Picture a methionine on a beta strand: a long, flexible, oily side chain that can mould itself to a neighbour. It belongs to our target, a PqqD family protein from Eubacterium, and our binder is a nanobody. Everything I say about binding is inferred from predicted structures, with neither structures nor outcomes measured.

Here is the target: MKIKEGFVLRNMGGQAVVVSIGSASKVFNGMVKLNETGEYLWGKISDGASRNDLINSLLEKYDVDIELATKDVDNFITSLKTPGIIE

And here is the starting nanobody: EVQLVESGGGVVQPGGSLRLSCAASGFTVSDYFMYWYRQAAGIERELIASIFDDGGIDYVDSVKGRFTISRDNSENTMYLQMNSLRAEDTGLYYCTATRFTGSGNVILNNGYWGQGTLVTVSS

Backbone model:
């Protein structure tokens, strides 16, 4: 699972925002807002994490059960995969 | 229908100033995250300045201290004041607007974009 080239995380006004530059603008011409957990997951994907790696990362960082962690990861992946931001 | 119309571009000498306008219709500028992008010939589009719905402002380092983003809610318009212009500031300047609704770890929406206004800094 890999972030498509040209999607860049920036902190803007204290908020984590993903913007598209270059040819990535043709894939997705809007913006992505990430909360603290979303920023954490984004960083893991940038480092090459798998779906299972993301689930384990949430279980390690937060006091959540595997059902909630799996749902949050799958929602996160689907939200980014549908517009083509991750592949 | 939502529209964004940029204006204020032109030809200026190095060290000069321009003020770009981004007139919005179909939405209220204070409800949106609004941005200026620029694109020089042969170069990928870059984000240069932003103004958030809560009034937060951010700039990339290359324009800090020279450019000022603002908005006028009574005219429903965002502005970019560009001072101390350099040749490398030449390009097509676009405004864009995005509104985030909902909550969660990730929220995204498509942006509205203008057609751009050309700025030429000739030496």
């Amino acid at each position: 699972m890999k972030i498509k080239e040209g999607f860049v995380l920036r902190n803007m006004g204290g908020q984590a925002v993903v913007v598209s530059i270059g040819s990535a603008s043709k894939v997705f011409n809007g913006m992505v807002k990430l909360n603290e957990t979303g920023e954490y997951l984004w960083g893991k994907i940038s480092d090459g994490a798998s779906r299972n790696d993301l689930i384990n990362s949430l279980l390690e960082k937060y006091d959540v059960d595997i059902e909630l962690a799996t749902k949050d990861v799958d929602n996160f992946i689907t939200s980014l995969k549908t517009p083509g931001i991750i592949e | 229908e939502v529209q964004l119309v940029e204006s204020g571009g032109g030809v200026v000498q190095p060290g000069g100033s321009l003020r770009l306008s981004c007139a919005a219709s179909g939405f209220t500028v204070s409800d949106y995250f609004m941005y200026w992008y620029r694109q020089a010939a042969g170069i990928e589009r870059e984000l240069i300045a932003s103004i958030f719905d809560d009034g937060g402002i951010d700039y990339v380092d290359s324009v800090k201290g020279r450019f000022t983003i603002s908005r006028d809610n009574s005219e429903n318009t965002m502005y970019l004041q560009m001072n101390s212009l350099r040749a490398e500031d030449t390009g097509l300047y676009y405004c864009t607007a995005t509104r985030f609704t909902g909550s969660g770890n990730v929220i995204l929406n498509n942006g509205y974009w203008g057609q751009g206004t050309l700025v030429t800094v000739s030496s």

Numbering runs sequentially along each chain, with no antibody scheme, and our methionine is the target's M31. Each trial makes a change to the best design so far, which I call the parent sequence. At the outset, the nanobody has no reliable predicted position on the target.

Trial 1, N110S, has essentially no effect on predicted binding. One small polar residue replaces another in the binder's CDR3 loop, and neither version settles onto the target. We keep the parent sequence.

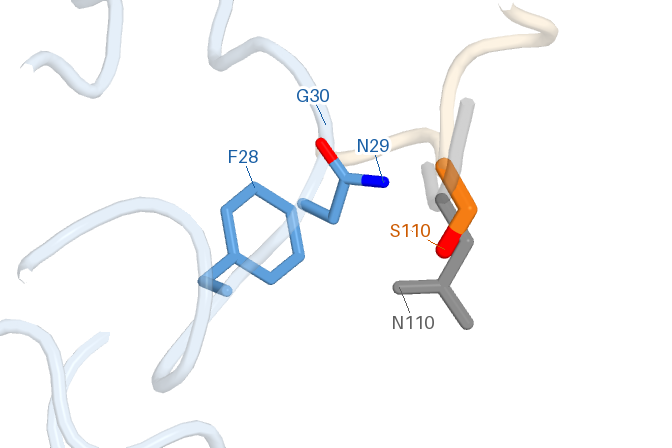
N110S near target F28, N29 and G30, with the old side chain gray, the new one orange and target residues blue. Throughout, dashed lines are the polar contacts of just the one model drawn; the text follows the consensus of the predictions, so the two can differ.

Trial 2 is F100E, and honestly, the prediction looks like a step backward. CDR3 trades an aromatic ring for a negative charge. That may remove useful hydrophobic surface, but I have no trustworthy contacts to confirm it.

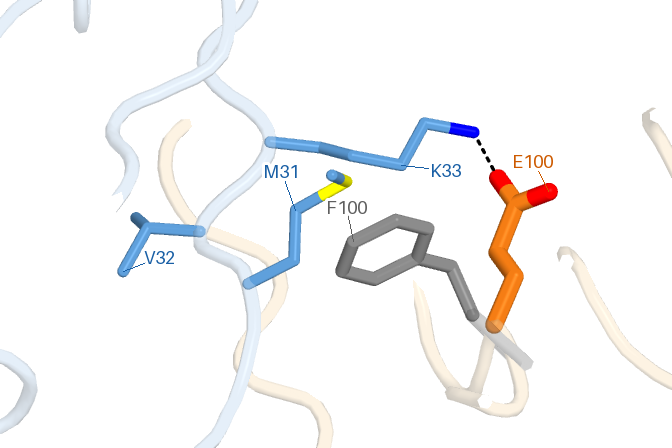
F100E beside target M31, V32 and K33.

In trial 3 the binder is modified through L108Q, and its predicted affinity falls. An oily CDR3 side chain becomes a polar amide, which is costlier to bury. With both placements uncertain, that explanation is only a guess.

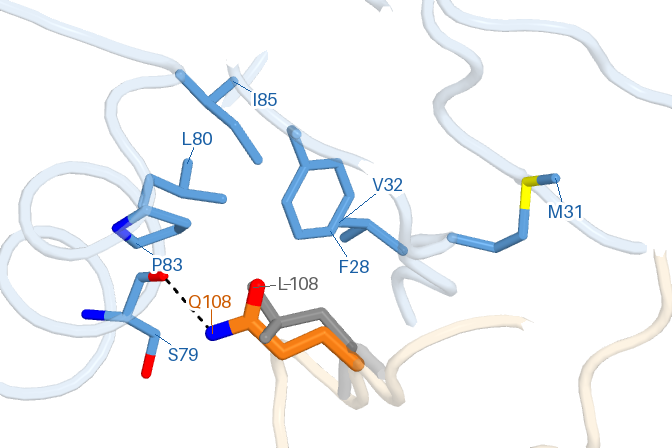
L108Q with target residues including F28, V32 and P83.

Where does G104M stand in trial 4? Computed affinity is diminished versus the parent sequence. CDR3 may need glycine's small size or flexibility here, although neither design docks convincingly enough to tell.

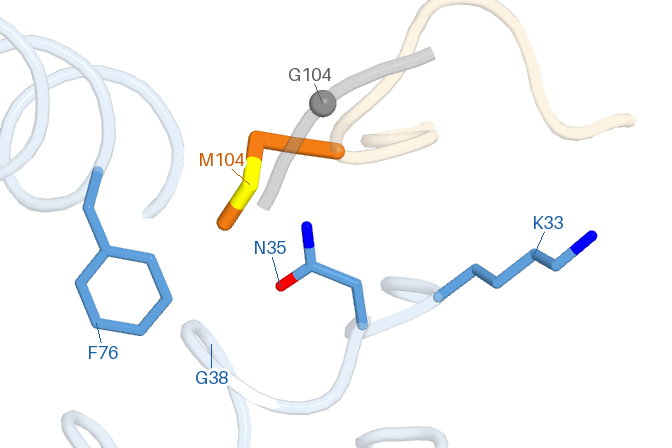
G104M near target K33, N35, G38 and F76.

Trial 5, D58E, leaves predicted binding about the same. This CDR2 side chain grows by a carbon and keeps its charge, and the nanobody's position stays unresolved. Aspartate remains.

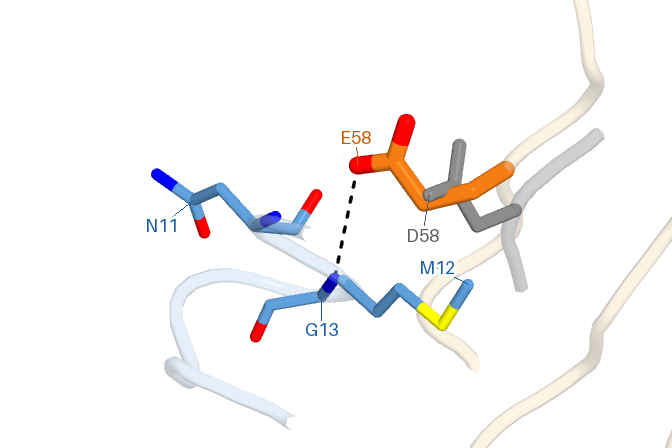
D58E beside target N11, M12 and G13.

Trial 6 gives us the L108F mutant, which honestly looks like a setback in the prediction. Phenylalanine is still hydrophobic, so size or shape may matter too, but there is no dependable interface to inspect.

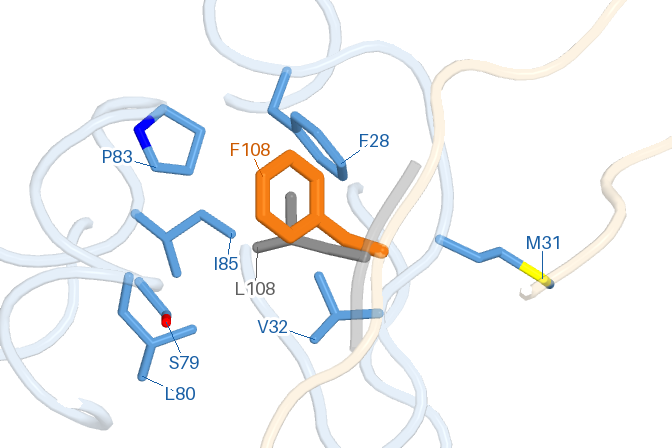
L108F with target residues including F28, V32 and S79.

Trial 7 modifies the binder through V106D, and modelled affinity drops. A small hydrophobic residue in CDR3 becomes charged, which would be unwelcome in a buried spot. Again, neither structure is certain enough to show the cause.

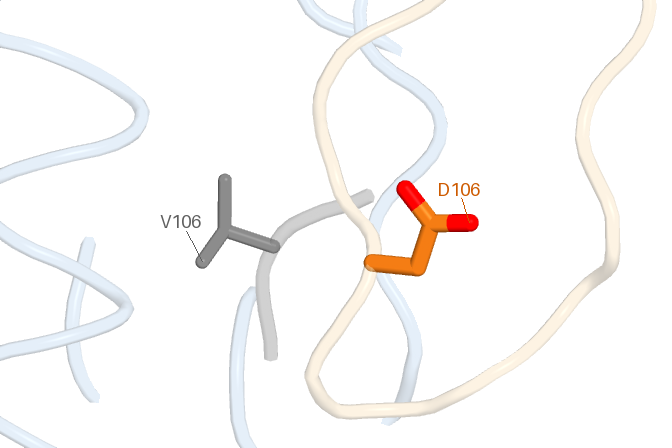
V106D, with the old binder laid onto the new pose and no target residue close enough to draw.

The status of D58W, trial 8: predicted affinity is greatly improved over the parent sequence. The nanobody now takes a well-defined position, with its W58 lying against target M12. A broad aromatic face plausibly suits that methionine in a way that neither aspartate nor glutamate can. We carry D58W forward.

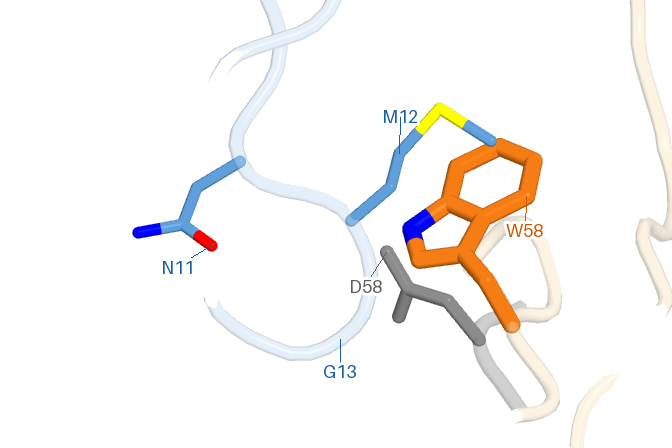
D58W beside target N11, M12 and G13.

Trial 9, V106I, weakens predicted binding. In the new parent sequence, the valine nestles against target L34, F76 and L80, a hydrophobic patch between strand and helix. Isoleucine keeps those neighbours and adds V32 and S79, while binder L108 also reaches S79. The added contact brings no benefit, perhaps because valine already fills the available space.

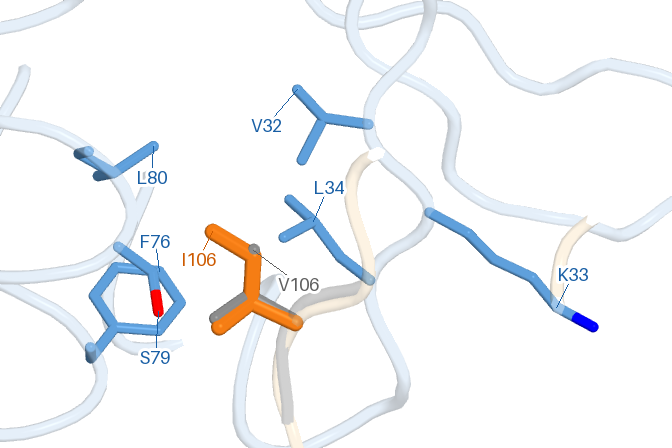
V106I among target V32, L34, F76, S79 and L80.

Trial 10 is N110W, and frankly, the modelled mutant looks like a step backward. The asparagine only grazes target F28, N29 and G30, whereas tryptophan presses against F28, N29 and P83. Those contacts don't explain the loss, though serine's earlier neutrality hints that smaller polar residues are easier to accommodate.

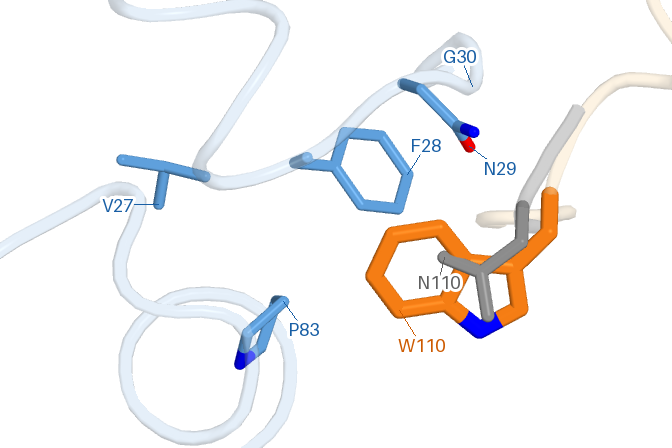
N110W near target F28, N29, G30 and P83.

In trial 11 the change is N105P, and predicted affinity falls sharply. Binder N105 hydrogen-bonds to target N35, both backbone to backbone and through its side chain, and rests against N35 and T37. Proline has neither a backbone NH nor a side-chain amide, which may be why the nanobody loses its defined position.

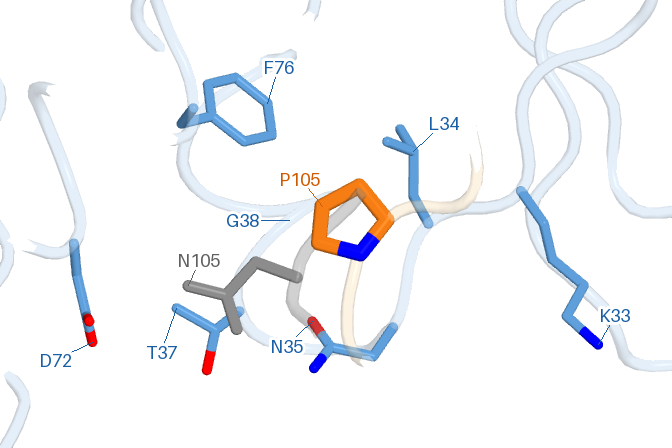
N105P laid onto the earlier design's pose, with target residues including N35 and T37.

The verdict on N109M, trial 12: computed affinity is greatly diminished versus the parent sequence. Binder N109 makes a main-chain hydrogen bond with the backbone of target M31, and after the change the whole placement becomes uncertain. Methionine could in principle make the same bond, so the contacts leave this large loss unexplained.

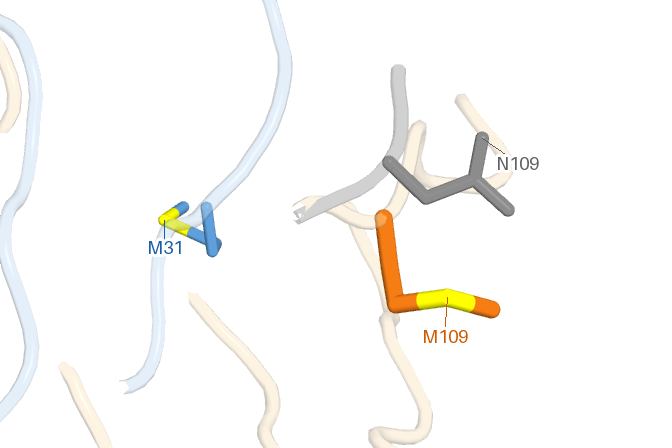
N109M beside target M31.

Trial 13, L108M, weakens modelled binding. Leucine sits against target F28 and V32, and methionine keeps both while extending to S79 and P83. Since glutamine and phenylalanine also lose, I infer that this position favors leucine's particular combination of oiliness and compact, branched shape.

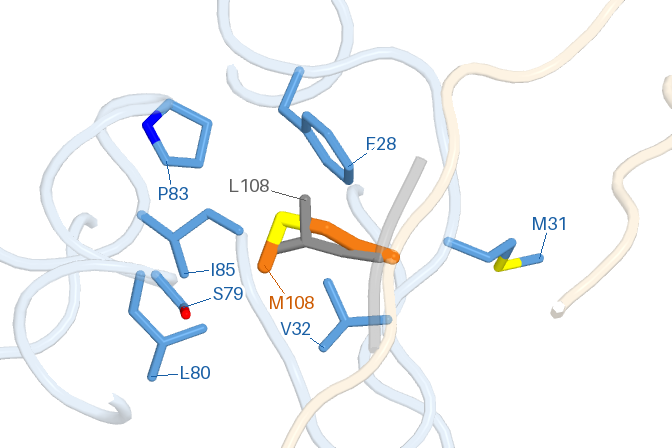
L108M among target F28, V32, S79 and P83.

Trial 14 brings N109F, which honestly looks like a predicted step down. The backbone bond to target M31 survives. Elsewhere, binder Y35 meets target M12, binder T98 meets M31, and binder F100 exchanges target V32 for V17. Taken with the methionine result, this suggests that a larger hydrophobic residue here disturbs how the loop sits.

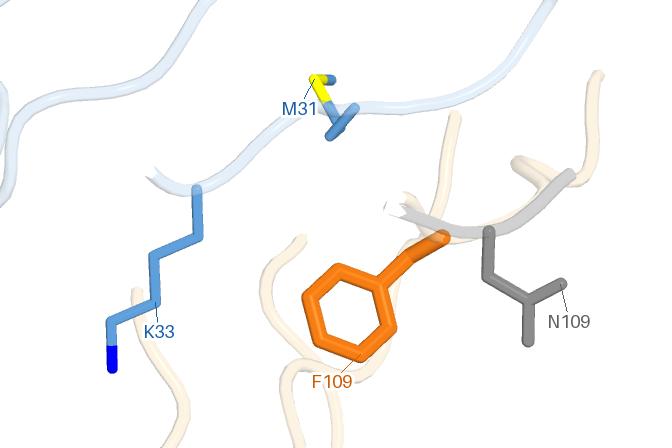
N109F beside target M31 and K33.

In trial 15 the binder is altered through N105I, and its expected affinity plunges. In place of asparagine's contacts with target N35 and T37, we get no credible docking. Isoleucine has the backbone NH that proline lacks, so the shared problem is probably the missing side-chain amide, or a shape the loop cannot accept.

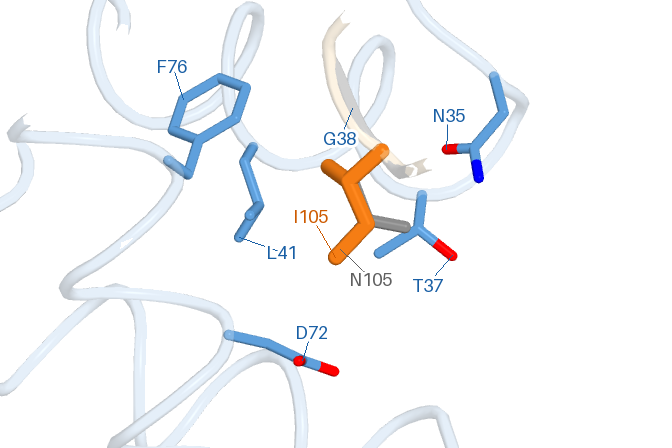
N105I with target residues including N35, T37 and G38.

Where does F33W stand in trial 16? Predicted affinity is improved over the parent sequence. In CDR1, phenylalanine only brushes target Q15 and K33. Tryptophan lies against both and reaches V17, while binder T98 picks up target M31. The larger ring seems to span a gap, covering the valine and the carbon stems of its polar neighbours. F33W joins D58W in the parent sequence.

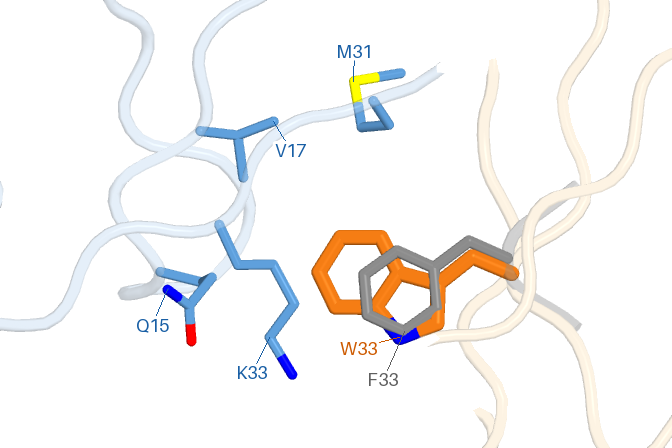
F33W among target Q15, V17, M31 and K33.

Trial 17, G104L, severely weakens predicted binding. The glycine's backbone hydrogen-bonds to target N35, and with leucine the complex is no longer reliably defined. Methionine also loses here, so the loop probably has little room for a large side chain, or needs a bend that glycine makes easily.

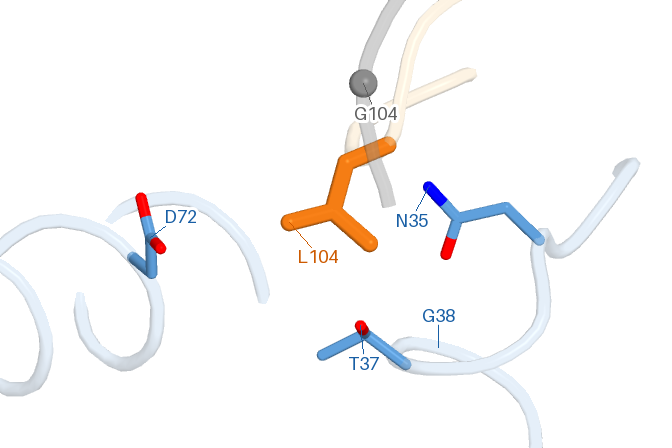
G104L near target N35, T37, G38 and D72.

Trial 18 is Y35I, and honestly, the prediction looks like an improvement. This CDR1 position touches target M31 before and after, so the contact differences lie elsewhere. Binder W33 gains M31, framework R45 gains a hydrogen bond to the backbone of target S20, and framework E44 shifts from target G22 to I21. Meanwhile binder F100 lets go of target V32, and binder G111 loses its backbone hydrogen bond to target N29. The smaller side chain may let the nanobody settle more comfortably. We keep Y35I.

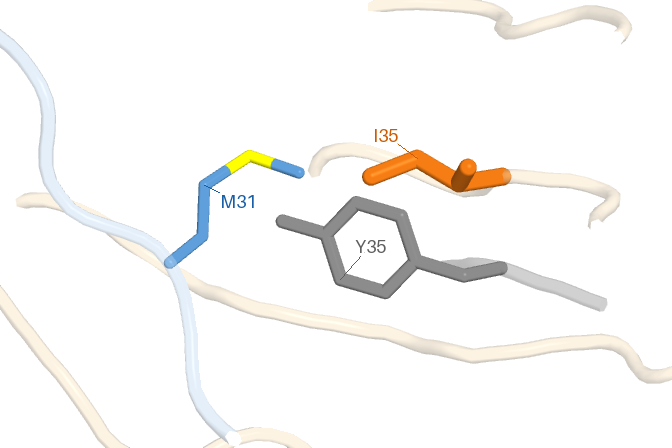
Y35I beside target M31.

The best design overall is therefore F33W/Y35I/D58W, with a confidently modelled interface and predicted binding far better than the start.

Here is its sequence: EVQLVESGGGVVQPGGSLRLSCAASGFTVSDYWMIWYRQAAGIERELIASIFDDGGIWYVDSVKGRFTISRDNSENTMYLQMNSLRAEDTGLYYCTATRFTGSGNVILNNGYWGQGTLVTVSS

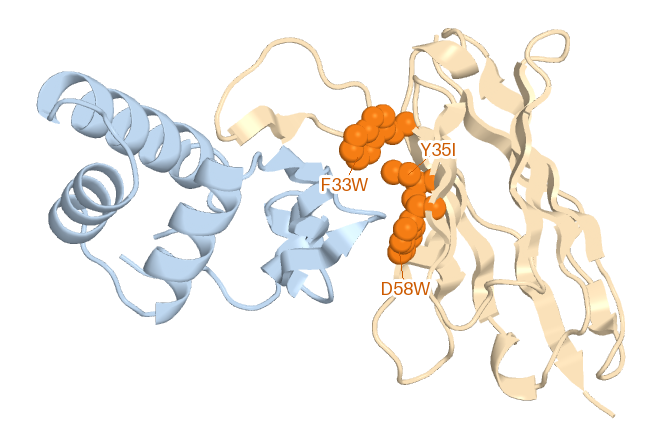
The whole final complex, with the target pale blue, the binder pale orange and side chains that differ from the start as orange spheres.

So what does this target want? The predictions favor a CDR3 that runs along the target's strand, pairing the backbones of binder N105, I107 and N109 with target N35, K33 and M31, respectively. At one end, they favor glycine at binder position 104 and asparagine at 105, both hydrogen-bonding to target N35. Along the way they favor closely fitted hydrophobic residues: binder F100 on target M31 and K33, binder V106 on target L34, F76 and S79, and binder L108 on target F28 and V32.

Outside CDR3, the predictions favor hydrophobic cover for the target's methionines. That means tryptophan at binder position 58 against M12, and tryptophan at 33 with the more compact isoleucine at 35 against M31, the residue we began with.

They disfavor acidic side chains at binder positions 58, 100 and 106, proline or isoleucine at 105, any of the tested replacements for leucine at 108, and added bulk at 104, 106, 109 or 110. Along that loop, a side chain can touch more of the target and still lower the predicted affinity.